Researcher: The target is an HTH luxR-type domain-containing protein from Bacillota, possibly just one domain of it, and the binder is a nanobody.

Target sequence: MSTYRPEKILDRLTPREIELLQKLVQSQSMKELAKELYISERTLYNHLTNIYSKLDASNLIEAYNKAMELGYINPVM

Starting nanobody: QVQLVQSGGGLVQAGGSLRLSCAASVRISNIFKIGWYRQAPGKQRELVADIIAGTGIRYADSGKGRFTISRDNAKNTVYLQMNRLKPEDTAVYYCHARIIGDFDYTAWGQGTQVTVSS

Predicted structure:
Amino acid sequence: MSTYRPEKILDRLTPREIELLQKLVQSQSMKELAKELYISERTLYNHLTNIYSKLDASNLIEAYNKAMELGYINPVM
Amino acid sequence: QVQLVQSGGGLVQAGGSLRLSCAASVRISNIFKIGWYRQAPGKQRELVADIIAGTGIRYADSGKGRFTISRDNAKNTVYLQMNRLKPEDTAVYYCHARIIGDFDYTAWGQGTQVTVSS
Repeated sequence: MSTYRPEKILDRLTPREIELLQKLVQSQSMKELAKELYISERTLYNHLTNIYSKLDASNLIEAYNKAMELGYINPVM
Repeated sequence: QVQLVQSGGGLVQAGGSLRLSCAASVRISNIFKIGWYRQAPGKQRELVADIIAGTGIRYADSGKGRFTISRDNAKNTVYLQMNRLKPEDTAVYYCHARIIGDFDYTAWGQGTQVTVSS
């Protein structure tokens, strides 16, 4: 097994936050996404708020682009 | 609610080209995902192409290399250029947009028929 691990990034996204961003592209609504993640919509929006804070983003478009830039999610199809 | 008004479409011979347009009632730069789905007779609606977060572009395999999605932010319009059309491209094409902000929803255009004759 490769043992290389990246340097710890301050306030990194959790695996759940990364999963949320990945599934967001395929969902038709936050209600549907919350059901897929087995959480409430309120909990889902709390996750988004945390994501925005960790990425220093003011909206979802900015957050999604920063997550791609930082390598958390795939930047292309 | 965001309105998506489609134009373009129609009947074309195999090998021909069409350009579909989708005008949004809000700035496209504020739309998380915008693009095109299609539904052929007897088939499920499928993605054709979309733009994600203003920068990400996805193409379904069925039109890759032949279809190009683009946008004009000044006109709040997204275009689907379809070249080298085949009879199997015959479908109703729907513009779609996923809006995430004060409200979260998906808006759909009215649909436009594309028919490719052999």

Where does the nanobody sit?

Modeller: The structures are computed rather than measured, so read every effect on binding as a prediction. Numbering runs sequentially along each chain, not by an antibody scheme.

The site is largely helical. Binder Phe32, Ile52, Ala53 and Ile100 cover a hydrophobic patch formed by target Leu24, Val25, Met30, Leu60 and Tyr64. On one side, CDR2 hydrogen-bonds to target Asn65. On the other, CDR3 hydrogen-bonds to the target backbone in and around the Ser27 to Ser29 loop.

Researcher: What does Gly54Asn in CDR2 do?

Modeller: It is expected to enhance affinity, so this variant becomes the parent sequence, the one that further substitutions build on. Glycine has no stable target contact and asparagine only grazes target Ile61, which leaves the gain largely unexplained.

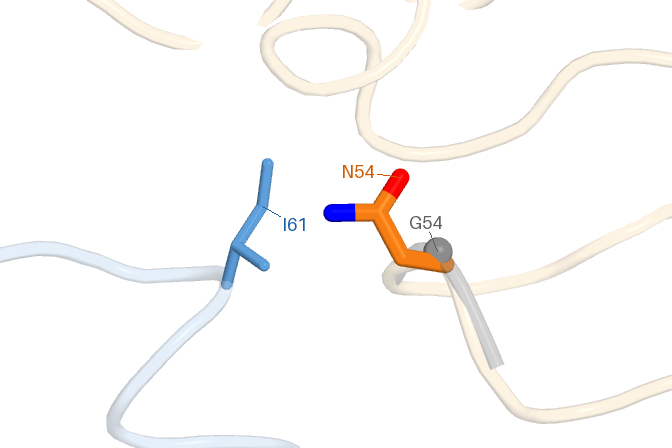
Gly54Asn beside target Ile61, with the old side chain in gray, the new one in orange and target residues in blue. Throughout, dashed lines are the polar contacts of just the one model drawn; the text follows the consensus of the predictions, so the two can differ.

Researcher: And Ser29Asn in the binder's CDR1?

Modeller: The modelled interaction gets weaker, and serine stays. It only brushes target Ile61, yet with asparagine the nanobody cannot be placed reliably, so there are no new contacts to interpret.

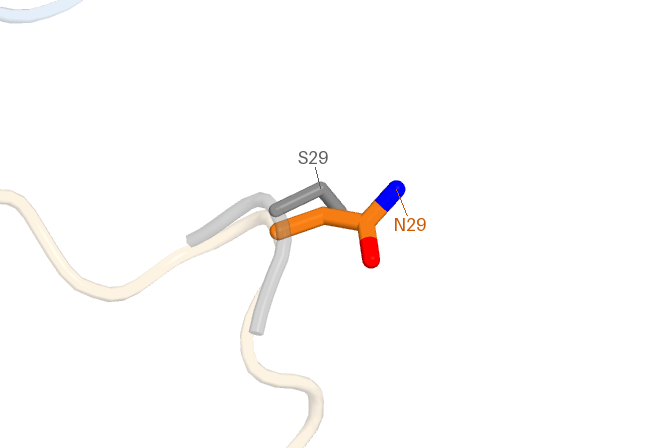
Binder Ser29Asn, with no target residue near enough to draw.

Researcher: How does Ala53Thr in CDR2 fare?

Modeller: The modelled interface deteriorates, so alanine is kept. It lies against target Ile61 and Tyr64 while its backbone hydrogen-bonds to Asn65. The threonine variant has no dependable pose; a branched side chain may be too bulky for such a close approach.

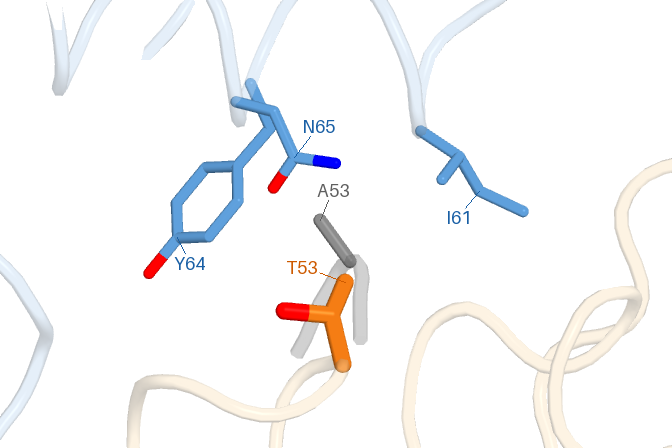
Ala53Thr with target Ile61, Tyr64 and Asn65.

Researcher: What about Gly56Ala in the same loop?

Modeller: The modelled interaction gets much stronger, and Ala56 joins the parent sequence. Where glycine has no lasting contact, alanine rests against target Met68. The methyl group probably buries extra hydrophobic surface and may steady the loop, apparently outweighing a lost hydrogen bond between binder Arg98 and target Ser27.

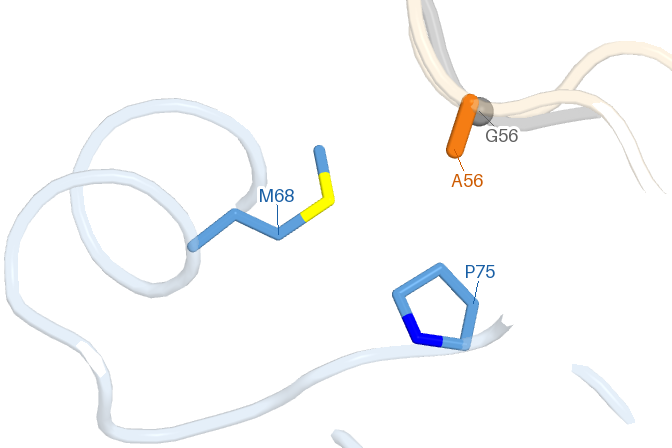
Gly56Ala with target Met68 and Pro75.

Researcher: What happens with Thr106Ile in CDR3?

Modeller: It is expected to reduce affinity sharply, and the parent sequence stands. Threonine hydrogen-bonds to the backbone of target Gln28, whereas isoleucine has no hydroxyl and hardly reaches that residue. Binder Phe32 also loses its packing on target Val25, and binder Arg98 its packing on target Gln28. Arg98 gains hydrogen bonds to target Ser27 and the Leu24 backbone, but these seem not to compensate.

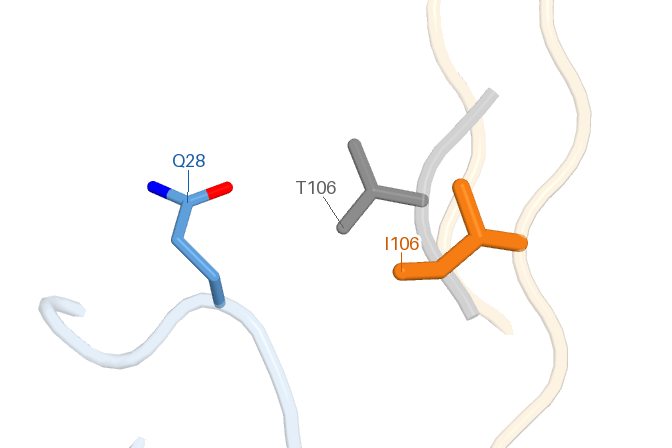
Thr106Ile with target Gln28.

Researcher: Suppose Thr106Ile comes together with Asp104Glu, also in CDR3?

Modeller: The modelled interface improves, and both are carried forward. Glu104 keeps aspartate's packing on target Ser29 and Met30 and its hydrogen bond to the Met30 backbone, while its own backbone now bonds to target Tyr45. Ile106 trades threonine's hydrogen bond for packing against target Ser29.

Elsewhere, binder Arg58 gains contact with target Val25 and binder Arg98 bonds to the target's Leu24 backbone, while Arg98 and Ile100 stop packing on target Gln28 and Leu24, respectively. Since Thr106Ile alone fares badly, glutamate makes the difference in this background, perhaps because its extra length lets the loop settle differently. Whether isoleucine adds anything is unresolved.

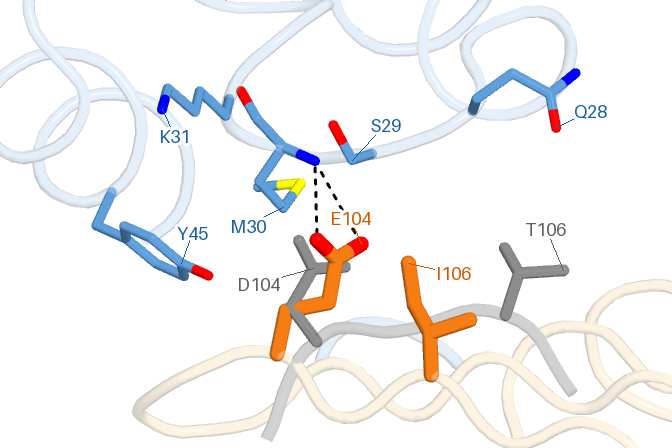
Asp104Glu and Thr106Ile with target Gln28, Ser29, Met30, Lys31 and Tyr45.

Researcher: What does Phe103Tyr in CDR3 do?

Modeller: Predicted affinity is about the same, so phenylalanine remains. Either ring merely skims target Tyr45, and a new contact between binder Phe32 and target Ile61 brings no evident benefit.

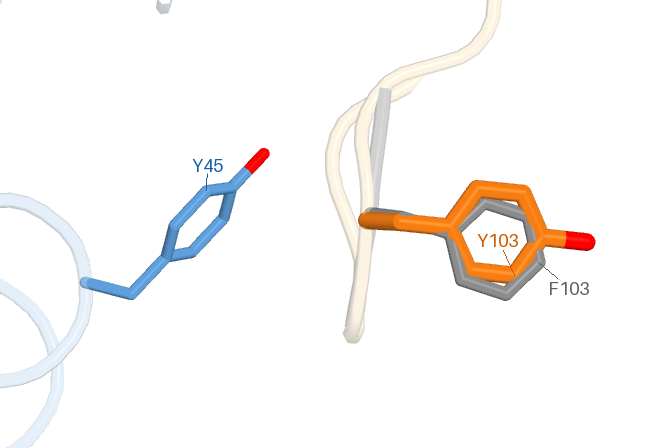
Phe103Tyr with target Tyr45.

Researcher: And Ile52Met in CDR2?

Modeller: The modelled interaction gets far weaker, and the variant is dropped. Isoleucine fits against target Val25 and Tyr64, while methionine yields no trustworthy pose. Both are hydrophobic, so shape probably matters: a compact, branched side chain may fill this space better than a long, flexible one.

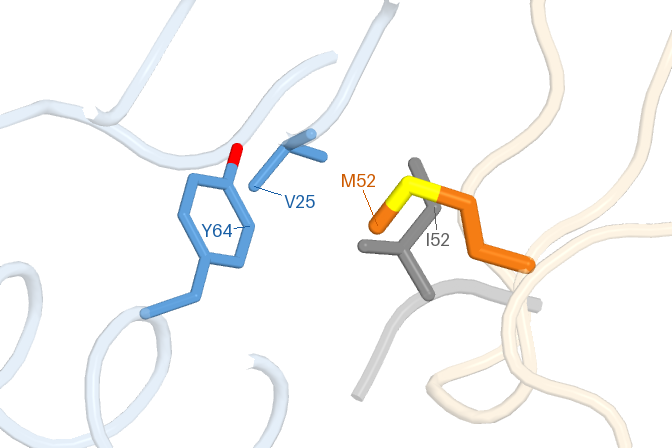
Ile52Met with target Val25 and Tyr64.

Researcher: How about Arg58Ser in CDR2 with Phe103Leu in CDR3?

Modeller: Together they are expected to reduce affinity, and neither is kept. Arginine's long side chain lies against target Val25 and Val76, whereas serine only grazes Val76 and Met77. Leucine, like phenylalanine, scarcely meets target Tyr45. Binder Glu104 loses its bond to that tyrosine, though binder Arg98 regains packing on target Gln28. Losing arginine's reach is a plausible cause, but neither substitution is isolated.

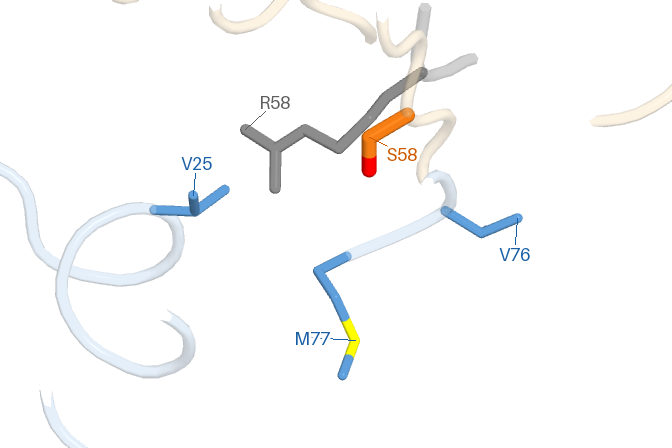
Arg58Ser with target Val25, Val76 and Met77.

Researcher: What comes of Ile31Leu, Ile57Leu and Glu104Leu, one in each CDR?

Modeller: The modelled interface deteriorates severely, leaving the parent sequence unchanged. There, Ile31 lightly touches target Ile61, and Ile57 target Val76 and Met77, while Glu104 engages target Ser29, Met30 and Tyr45. Leucine cannot reproduce glutamate's side-chain hydrogen bond to the Met30 backbone, which makes Glu104Leu a suspect. But the variant cannot be placed with confidence, and any of the three could contribute.

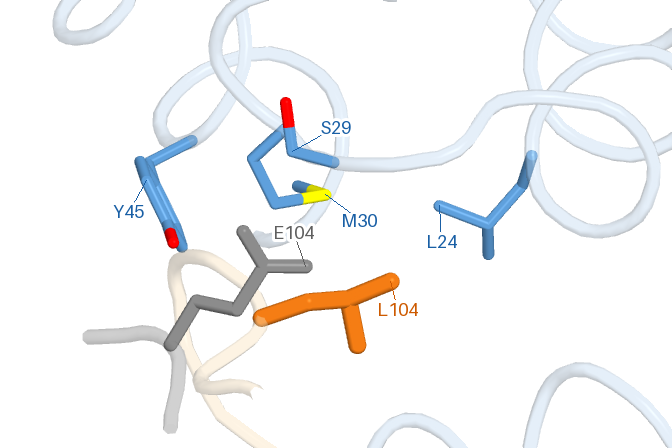
Glu104Leu, with the variant laid onto the earlier design's pose, beside target Leu24, Ser29, Met30 and Tyr45.

Researcher: What about Ser29Thr in the binder's CDR1?

Modeller: The modelled interaction is essentially unchanged, and the parent sequence keeps serine. Both small hydroxyl side chains make only glancing contact with target Ile61.

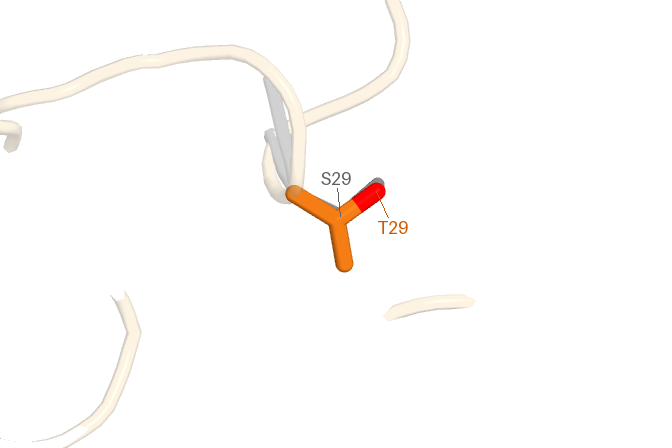
Binder Ser29Thr, with no target residue close enough to show.

Researcher: And Phe32Tyr in that loop?

Modeller: This substitution is expected to reduce affinity greatly and is not adopted. Phenylalanine nestles among target Leu24, Val25, Leu60 and Tyr64, and with tyrosine no reliable pose emerges. The added hydroxyl may crowd this hydrophobic patch or be buried without a partner.

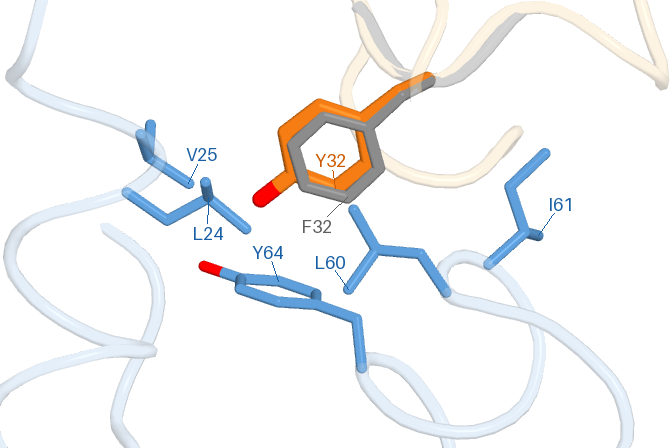
Phe32Tyr, with the variant laid onto the earlier design's pose, among target Leu24, Val25, Leu60, Ile61 and Tyr64.

Researcher: How does Phe32Thr fare alongside Arg98Met in CDR3?

Modeller: The modelled interaction gets much weaker, so both are discarded. Of phenylalanine's partners, the smaller threonine retains only target Leu60. Arginine hydrogen-bonds to target Ser27 and the backbones of Leu24 and Ser27, and leans on target Ser29. Methionine lacks those donors and just brushes this stretch.

Binder Lys33 and Tyr37 pick up contacts around the same target loop, while binder Arg58 loses target Val25. Both substitutions remove plausible anchors, but their shares cannot be separated.

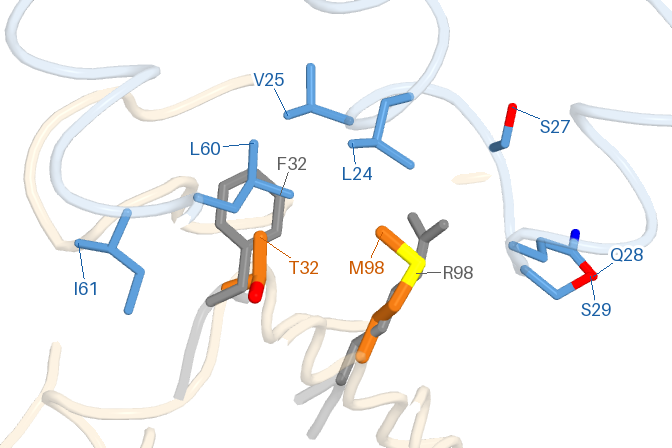
Arg98Met and Phe32Thr with target Leu24, Val25, Ser27, Gln28, Ser29, Leu60 and Ile61.

Researcher: What does Ile100Gln in CDR3 do?

Modeller: The modelled interface deteriorates markedly, and isoleucine stays. It spans target Met30 and Leu60, while glutamine holds only Leu60. Binder Phe32 also shifts from target Val25 to Ile61, and binder Ala56 loses target Met68. A polar amide probably suits these hydrophobic neighbours poorly.

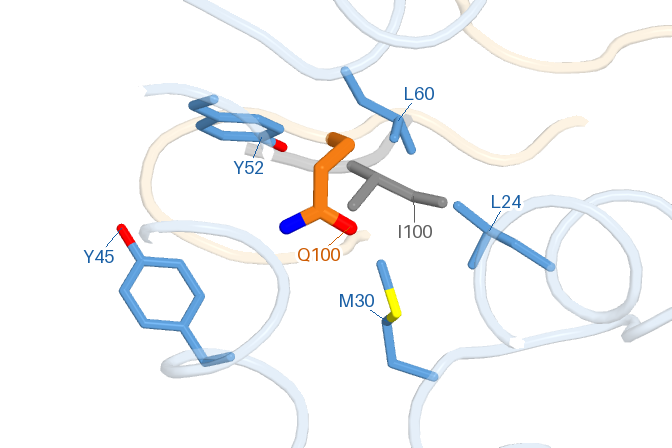
Ile100Gln with target Leu24, Met30, Tyr45, Tyr52 and Leu60.

Researcher: What about Ser29Thr and Asn30Ser in CDR1, with Tyr105Ile in CDR3?

Modeller: The combination is expected to enhance affinity, and all three enter the parent sequence. The contacts do not explain why: binder positions 29 and 30 graze target Ile61 before and after, and position 105 has no steady contact either way. Ser29Thr alone is neutral, which points to one of the others or to a joint effect.

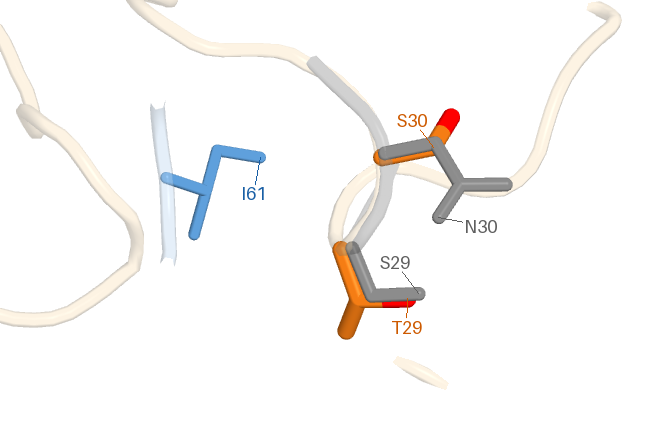
Binder Ser29Thr and Asn30Ser with target Ile61.

Researcher: And Phe32Ile in CDR1, with Thr55Val and Tyr59Ala in CDR2?

Modeller: The modelled interaction gets far weaker, and none is retained. Ile32 keeps target Val25, Leu60 and Ile61 but loses the ring's contacts with Leu24 and Tyr64. Valine cannot make threonine's hydrogen bond to target Asn65, and Ala59 gives up a faint contact with target Met77. Binder Ala53 also loses target Ile61. New hydrogen bonds from binder Lys33 and Arg98 apparently fall short of compensating, though no single substitution can be blamed.

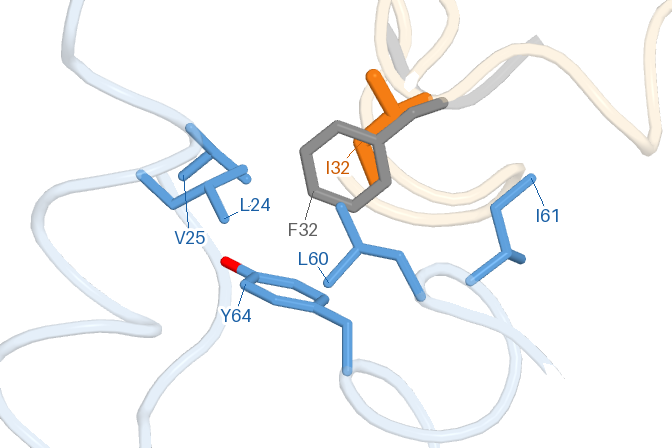
Phe32Ile with target Leu24, Val25, Leu60, Ile61 and Tyr64.

Researcher: Which design comes out best overall?

Modeller: The one carrying Ser29Thr, Asn30Ser, Gly54Asn, Gly56Ala, Asp104Glu, Tyr105Ile and Thr106Ile. Its modelled interaction is much stronger than the starting nanobody's, and its interface is predicted with confidence.

Its sequence: QVQLVQSGGGLVQAGGSLRLSCAASVRITSIFKIGWYRQAPGKQRELVADIIANTAIRYADSGKGRFTISRDNAKNTVYLQMNRLKPEDTAVYYCHARIIGDFEIIAWGQGTQVTVSS

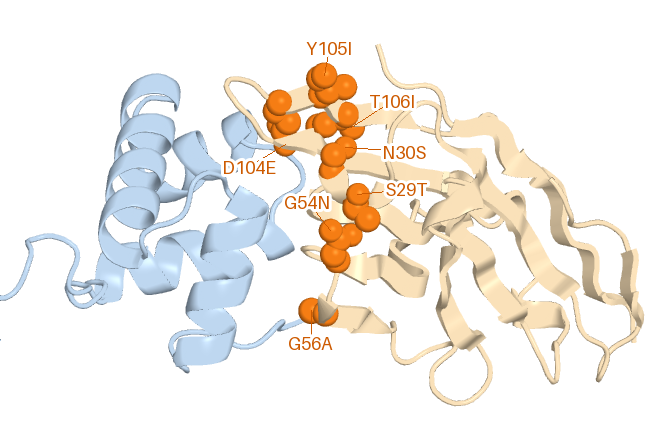
The whole final complex, with the target in pale blue, the binder in pale orange and side chains that differ from the start as orange spheres.

Researcher: So what does this target want from a binder?

Modeller: The predictions favor closely fitted hydrophobic side chains over its helices. Binder Phe32 covers target Leu24, Val25, Leu60, Ile61 and Tyr64, flanked by binder Ile52 on target Val25 and Tyr64 and binder Ile100 on target Met30 and Leu60. Alanine suits binder position 53, close against the helix, and position 56, where it reaches target Met68.

Around that core, they favor hydrogen-bonding side chains: binder Arg98 to the backbone of target Leu24 and Ser27, binder Glu104 to the backbone of target Met30, and binder Thr55 to target Asn65. The evidence for these comes from contacts and combined substitutions, as does that for a long side chain at binder position 58.

They argue against added polarity at binder positions 32 and 100, methionine at 52, threonine at 53, asparagine at 29, and isoleucine at 106 without Glu104. Variants that shrink Phe32 or strip away those hydrogen-bonding groups also fare poorly in the models.